# Nanobody design against an HTH iclR-type domain-containing protein

Target sequence: MQKRIKIKLLRIFDILKSNGPMHVRGIARFTSIHPATVSSIVSRLGHFFETENVELMPEIKVKVIRLKDPNVNIEDVERYIEVKKQIRNV

Starting nanobody, numbered sequentially along the chain: QVQLVESGGGSVQAGGSLRLSCAASGKLLGFNAVGWFRQAPGKEREGVAALLIMDGGQYYADSVKGRFTVSLDNAKNTVYLQMNSLKPEDTALYYCAALTLDFTRRRTKVTTNYWGQGTQVTVSA

Modelled complex:
Amino acid sequence: MQKRIKIKLLRIFDILKSNGPMHVRGIARFTSIHPATVSSIVSRLGHFFETENVELMPEIKVKVIRLKDPNVNIEDVERYIEVKKQIRNV
Amino acid sequence: QVQLVESGGGSVQAGGSLRLSCAASGKLLGFNAVGWFRQAPGKEREGVAALLIMDGGQYYADSVKGRFTVSLDNAKNTVYLQMNSLKPEDTALYYCAALTLDFTRRRTKVTTNYWGQGTQVTVSA
Repeated sequence: MQKRIKIKLLRIFDILKSNGPMHVRGIARFTSIHPATVSSIVSRLGHFFETENVELMPEIKVKVIRLKDPNVNIEDVERYIEVKKQIRNV
Repeated sequence: QVQLVESGGGSVQAGGSLRLSCAASGKLLGFNAVGWFRQAPGKEREGVAALLIMDGGQYYADSVKGRFTVSLDNAKNTVYLQMNSLKPEDTALYYCAALTLDFTRRRTKVTTNYWGQGTQVTVSA
């Protein structure tokens, strides 16, 4: 995993661990990462994230992102990426 | 504890504007959102707008989108609802509430806390 992406992922994990579930714009604001980049990371590494549409009020919903495992670390992600590369569905 | 007080209601003609205030007498940081609700006589309570306190995210019901704007003044500990292009259908009792989200459950539970007393908005044709 590239150093720049690893640093960004660390910041995303840190804010989700300390603050709990957040909307993409909230994550972007607290990590100083562009919202599109946050969305891309969450999508590409979707195995580590959970998304929920929360109904705040009648007819008003908010999309919230959380960690599947609150104890996840970068080594777990690197191991997952390596295992995924070695497993081919044939 | 938090107490919420709404103000700024009144009577206006269609096409007019009003700004509602929801002043908090405590820290809003213990809550995830502030929501504006309304209820007209003989109708069910409906959501109008919500502001996420941490990131400032703004959400609106379809019926008010583009006409209403919710905002927070952290210094005054006050949430505003700017209502433009008002219609007779907007006539209702408007009130705010602090919202908490419980993420420890399988499905996130939303709890509405600390209701204000409400402020009447009347829009005449």

All structures and outcomes here come from a structural model, so they are plausible predictions that no experiment has checked.

## Step 1: Leu101Glu

Leu101Glu in CDR3 is strongly disfavored by the calculation. The binder's Leu101 lies against target Leu56, whereas the glutamate variant has no reliable pose. A charge is probably costly beside this hydrophobic strand residue. The starting design remains the incumbent.

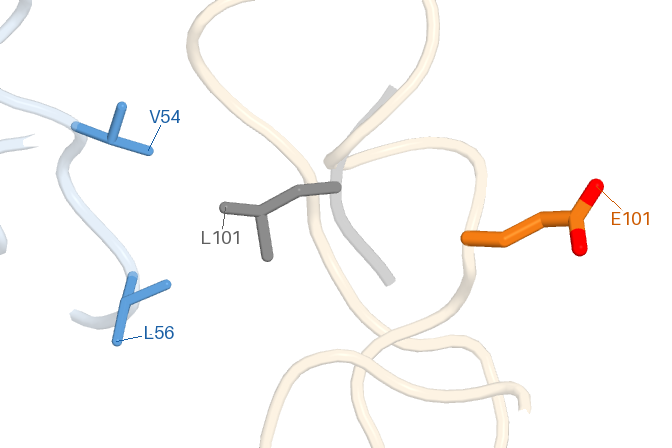
Leu101Glu overlaid on the earlier pose near target Val54 and Leu56, with the old side chain gray, the new one orange and target residues blue. These views use one predicted model apiece and draw its polar contacts as dashes; the text counts only contacts that most of the models share.

## Step 2: Leu52Phe/Met54His/Leu101Phe

With Leu52Phe/Met54His/Leu101Phe, predicted binding is about the same, and the incumbent stays. In CDR2, Leu52 only grazes target Leu56, while the larger Phe52 packs against His23, Leu56 and Val62. Binder His54 keeps methionine's contact with target Phe30 but loses Asn19. Binder Phe101 still covers target Leu56, consistent with a preference for nonpolar side chains there.

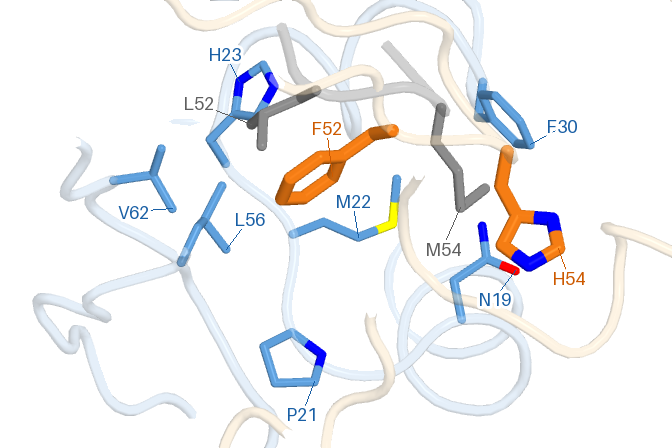
Leu52Phe and Met54His with target Asn19, His23, Phe30, Leu56 and Val62.

## Step 3: Leu52Pro/Tyr59Arg/Arg105Asn

Leu52Pro/Tyr59Arg/Arg105Asn ranks level with the incumbent and is not kept. In CDR2, Tyr59 hydrogen-bonds to target His23 and packs against His23, Ile60 and Val62. Its arginine replacement retains Ile60 and bonds to the target's Lys61 backbone, but brings a positive charge near Arg25. Binder Pro52 and Asn105 make no lasting contact, though their predecessors make little either.

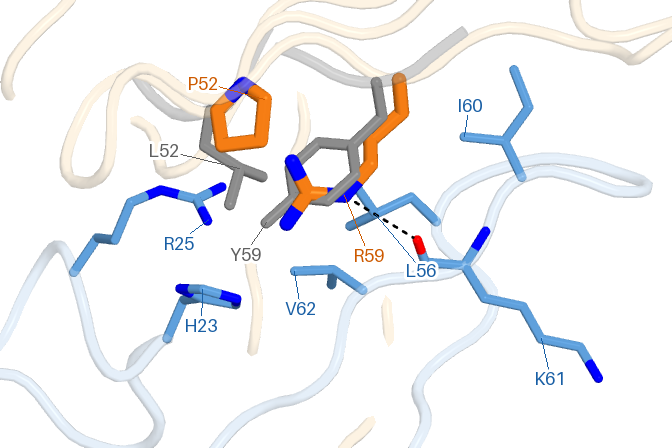
Tyr59Arg and Leu52Pro with target His23, Arg25, Leu56, Ile60, Lys61 and Val62.

## Step 4: Val110Tyr

Val110Tyr in CDR3 is predicted to be harmless, with no gain over the incumbent. Valine touches target Leu56, and tyrosine extends to Val54 as well. Binder Ala50, Leu52 and Tyr59 now pack on target Leu56, while binder Leu99 and Leu101 lose their packing. The ring seems mostly to redistribute hydrophobic contact.

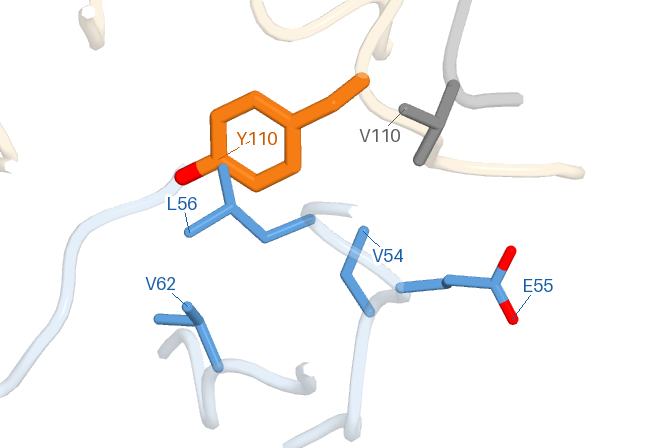
Val110Tyr with target Val54, Glu55, Leu56 and Val62.

## Step 5: Arg105Tyr

The ranking hardly moves with Arg105Tyr, so the incumbent holds. Both side chains at this CDR3 position merely brush target Arg66, which suggests that it contributes little to the interface.

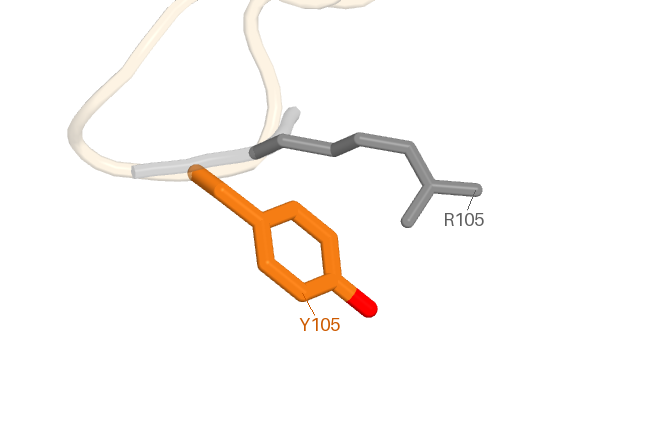
Arg105Tyr, with no target residue close enough to be drawn.

## Step 6: Leu52Arg/Gly56Asp/Tyr59Phe

The calculation is indifferent to Leu52Arg/Gly56Asp/Tyr59Phe, and the set is dropped. Binder Arg52 trades a faint contact with target Leu56 for packing on Met22 and a hydrogen bond to the Pro21 backbone. Binder Phe59 keeps packing on target His23 and Val62 but loses the hydrogen bond and Ile60. Binder Asp56, like glycine, scarcely reaches target Arg29. Gains and losses may cancel.

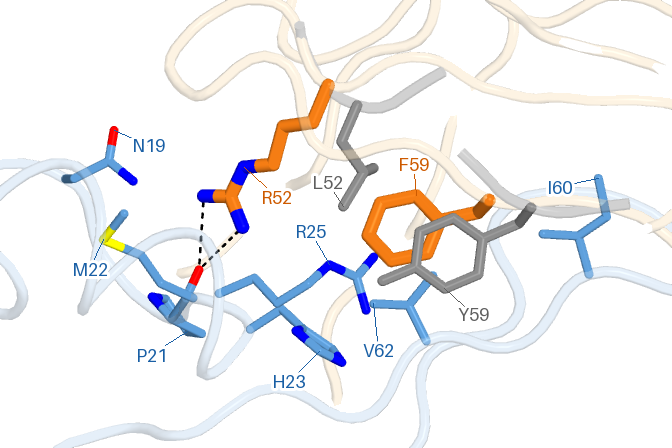
Tyr59Phe and Leu52Arg with target Pro21, Met22, His23, Ile60 and Val62.

## Step 7: Gly35Met

Predicted binding is weaker with Gly35Met, leaving the incumbent in place. This CDR1 glycine is in marginal contact with target Met57, and the variant cannot be placed with confidence. A long side chain may crowd the space that target Leu56 and Met57 occupy.

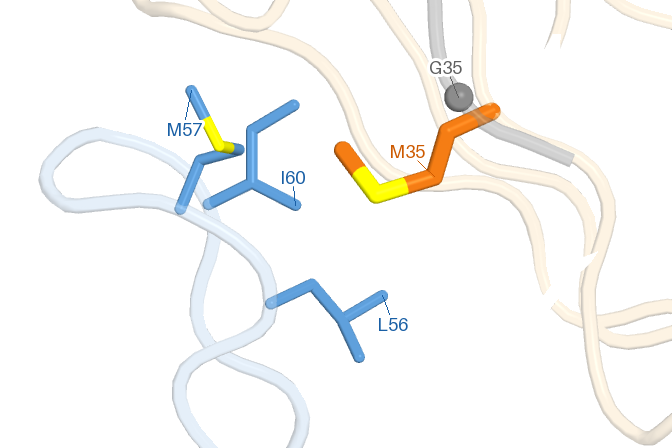
Gly35Met with target Leu56, Met57 and Ile60.

## Step 8: Leu52Ile/Tyr59Lys/Phe103Leu

Leu52Ile/Tyr59Lys/Phe103Leu ranks lower and is discarded. The binder loses both Tyr59 and the CDR3 residue Phe103, which packs on target Pro21 and Val64 and forms a backbone hydrogen bond with Arg66. With no dependable pose and simultaneous mutations, the cause cannot be assigned.

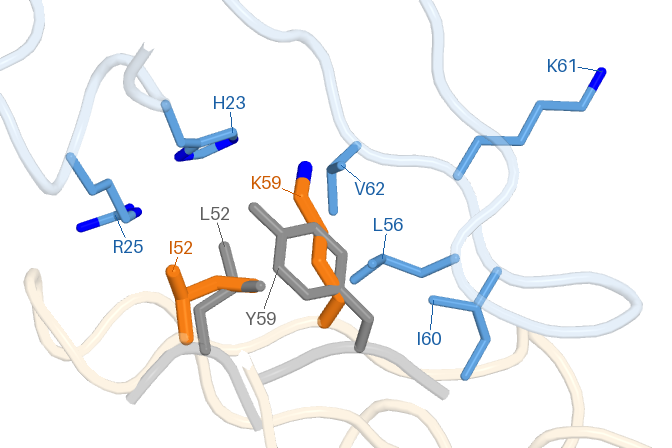
Tyr59Lys and Leu52Ile with target His23, Arg25, Leu56, Ile60, Lys61 and Val62.

## Step 9: Phe103Ala

The modelled interface improves with Phe103Ala, which becomes the incumbent. Alanine packs on target Pro21 and Arg66, giving up Val64 and the backbone hydrogen bond. CDR2 contacts also change: binder Asp55 forms a salt bridge with target Arg25, binder Tyr59 switches its hydrogen bond from His23 to Arg25, and the backbone bond to target Arg29 passes from Asp55 to Met54. The benefit may come from this resettling more than from alanine's own contacts.

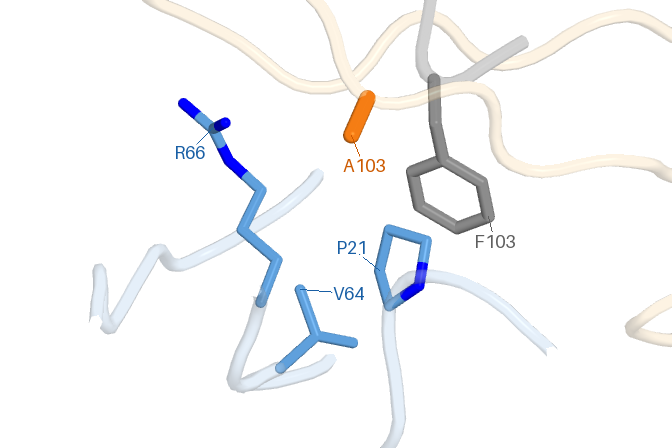
Phe103Ala with target Pro21, Val64 and Arg66.

## Step 10: Met54Gln

Met54Gln is favored by the calculation and is carried forward with Ala103. Glutamine retains methionine's packing on target Met22 and Phe30 and its backbone bond to Arg29, but loses Asn19. Binder Asp55 gains a hydrogen bond to the target's Gly26 backbone. An amide of similar length may suit this partly polar helix surface, although the contacts do not clearly explain the gain.

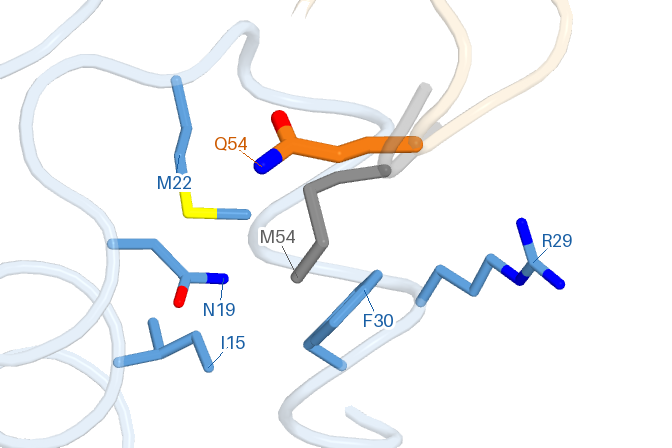
Met54Gln with target Asn19, Met22, Arg29 and Phe30.

## Step 11: Gly57Val

Gly57Val in CDR2 is predicted to be harmful, and the incumbent is unchanged. Glycine is only just in reach of target Arg25, whereas valine packs on both His23 and Arg25. However, binder Asp55 shifts toward His23 and loses its salt bridge to Arg25, and binder Gln54 leaves target Met22. In this setting, the new packing apparently fails to cover those losses.

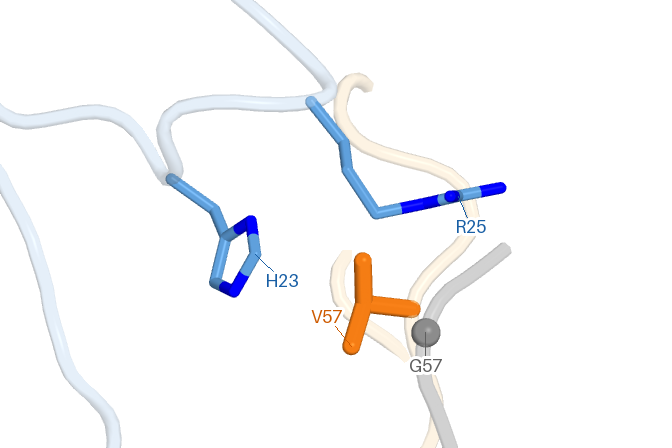
Gly57Val with target His23 and Arg25.

## Step 12: Thr104Arg/Arg107Lys/Thr108Ala

Thr104Arg/Arg107Lys/Thr108Ala ranks far lower and is rejected. Binder Thr104 and Arg107 are peripheral, but Thr108 packs on target Pro21 and Val54 and hydrogen-bonds to Glu52 through both backbone and side chain. The variant has no trustworthy pose. Losing the Thr108 hydroxyl is a plausible cause, as is added positive charge near target Arg66, but neither is tested alone.

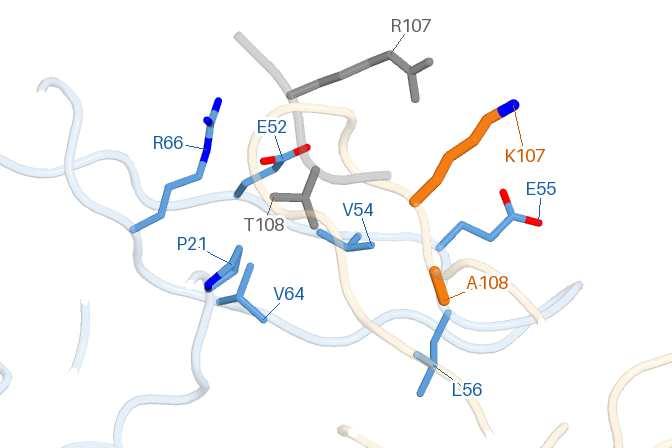
Thr108Ala and Arg107Lys overlaid on the earlier pose near target Pro21, Glu52, Val54 and Arg66.

## Step 13: Ala103Phe

The modelled interface deteriorates sharply with Ala103Phe, so alanine stays in the incumbent. Both residues touch target Pro21, and phenylalanine restores the backbone bond to Arg66. Yet binder Asp55 loses its salt bridge to target Arg25, and binder Gln54 loses Met22. This partly reverses step 9 and supports a coupling between position 103 and CDR2.

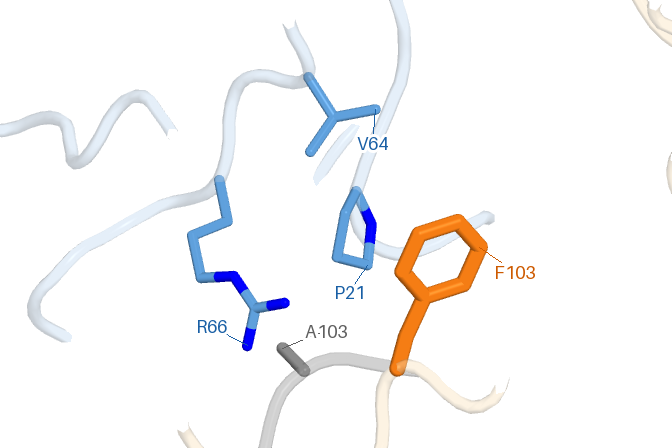
Ala103Phe with target Pro21, Val64 and Arg66.

## Step 14: Leu52Phe

Leu52Phe alone makes predicted binding much weaker and is not adopted. In the incumbent, Leu52 now packs on target His23 and Val62, whereas phenylalanine packs on Leu56 instead. Binder Gln54 loses target Met22 and its bond to Arg29, and binder Asp55 stops packing on Arg25 while bonding to His23 and Arg29. The ring appears to disturb the current CDR2 arrangement.

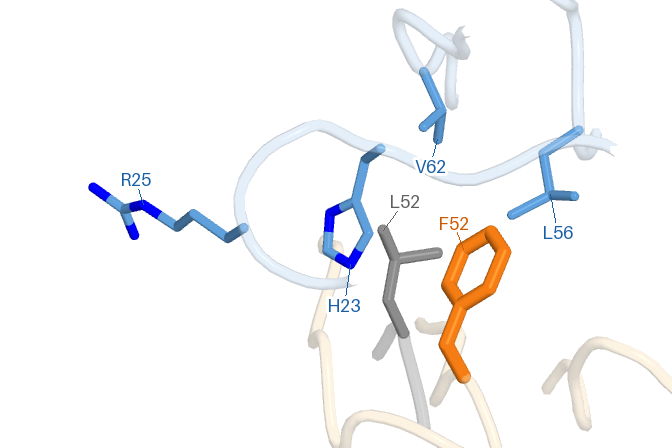
Leu52Phe with target His23, Arg25, Leu56 and Val62.

## Step 15: Leu52Phe/Gly57Val/Ala103Phe

Predicted binding is stronger with Leu52Phe/Gly57Val/Ala103Phe, the new incumbent, even though each mutation alone is disfavored on the same background. Binder Phe52 bridges target His23 and Leu56, Val57 lies across His23, Arg25 and Arg29, and Phe103 covers Pro21 and Val64 while its backbone bonds to Arg66. Binder Gln54 again leaves target Met22, but now hydrogen-bonds to Asn19, and binder Asp55 bonds to His23 and Arg29. One reading is that each mutation unsettles the previous arrangement, while together they complete another.

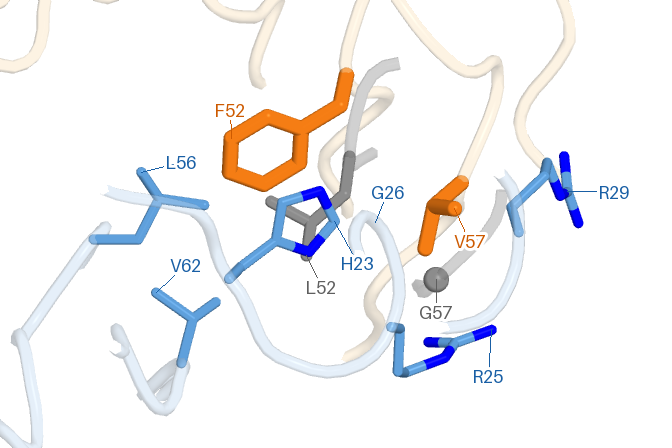
Leu52Phe and Gly57Val with target His23, Arg25, Gly26, Arg29, Leu56 and Val62.

## Step 16: Tyr59Gln

The calculation strongly disfavors Tyr59Gln, and the incumbent stands. Binder Tyr59 hydrogen-bonds to target His23 and packs on His23, Arg25, Ile60 and Val62. Glutamine only skims target Ile60, Lys61 and Val62, apparently replacing neither the ring's surface nor the hydroxyl's bond.

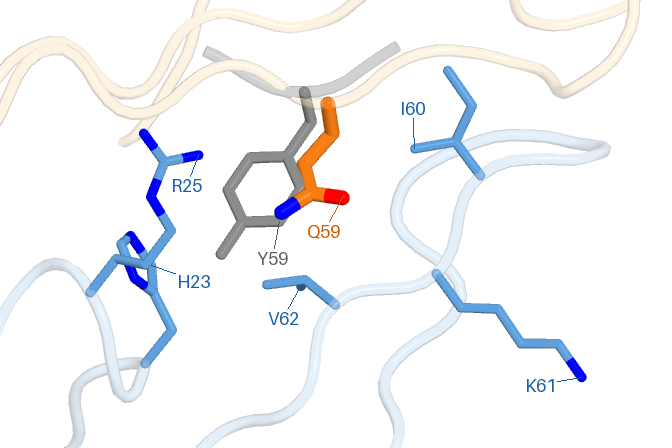
Tyr59Gln with target His23, Arg25, Ile60, Lys61 and Val62.

## Step 17: Tyr59Phe

Tyr59Phe ranks lower, so tyrosine is retained. The ring still packs on target His23, Arg25 and Val62, but the His23 hydrogen bond and Ile60 contact disappear. This suggests that the hydroxyl matters here. In step 6, the other mutations or the different background may mask its loss.

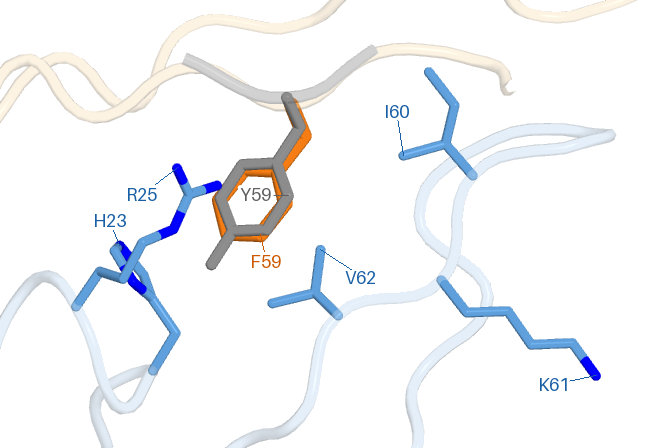
Tyr59Phe with target His23, Arg25, Ile60, Lys61 and Val62.

## Step 18: Tyr59Asp

Tyr59Asp is predicted to be very harmful and is set aside. Aspartate hydrogen-bonds to target His23, forms a salt bridge with Arg25 and touches Val62. The broader ring packing is gone, however, along with binder Asp55's bond to His23 and binder Val57's contact with Arg29. Complementary charge seems a poor substitute for the ring in this design.

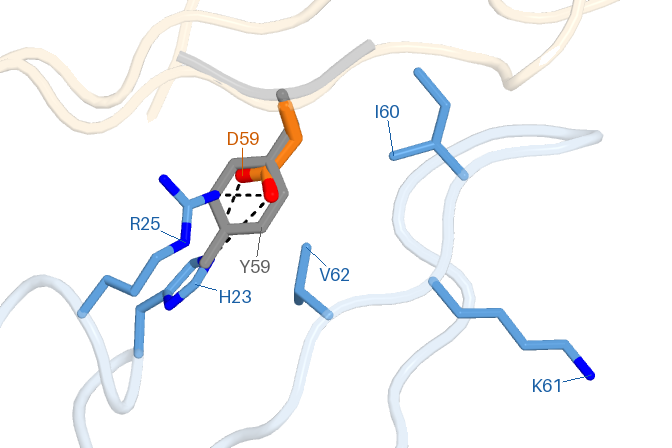
Tyr59Asp with target His23, Arg25, Ile60, Lys61 and Val62.

## The best design

The step 15 design is the best overall, ranking far above the start with a confidently predicted interface. Because Phe103 is restored, its net mutations are Leu52Phe/Met54Gln/Gly57Val.

Final sequence: QVQLVESGGGSVQAGGSLRLSCAASGKLLGFNAVGWFRQAPGKEREGVAALFIQDGVQYYADSVKGRFTVSLDNAKNTVYLQMNSLKPEDTALYYCAALTLDFTRRRTKVTTNYWGQGTQVTVSA

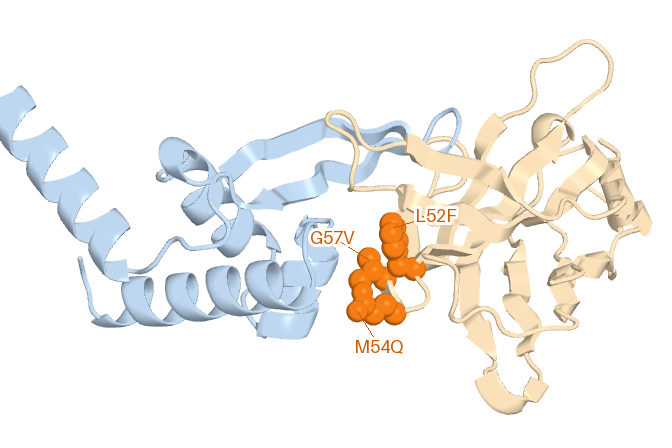
The final complex, with the target pale blue, the binder pale orange and side chains that differ from the start as orange spheres.

## What the predictions favor for this target

The predictions favor nonpolar cover for target Leu56 and Met57, supplied by binder Phe37, Phe52, Leu99, Leu101 and Val110. Larger rings are tolerated at 110 and, in combination, at 101, while glutamate at 101 and methionine in place of Gly35 are best avoided.

Around target His23 and the adjoining helix, they favor packing combined with hydrogen bonds. Binder Gln54 bonds to Asn19 and rests on Phe30, Asp55 bonds to His23 and Arg29, and Val57 packs on His23, Arg25 and Arg29. Binder position 59 does best with tyrosine's ring and hydroxyl: in the final background, phenylalanine is disfavored, and glutamine and aspartate more so.

In CDR3, Thr108 bonds to target Glu52 and Arg66 and is probably worth keeping, whereas position 105 appears permissive. Binder positions 52, 57 and 103 need to be chosen together. The model prefers Phe52, Val57 and Phe103 as a set, and penalizes introducing any one alone into the design with Gln54 and Ala103.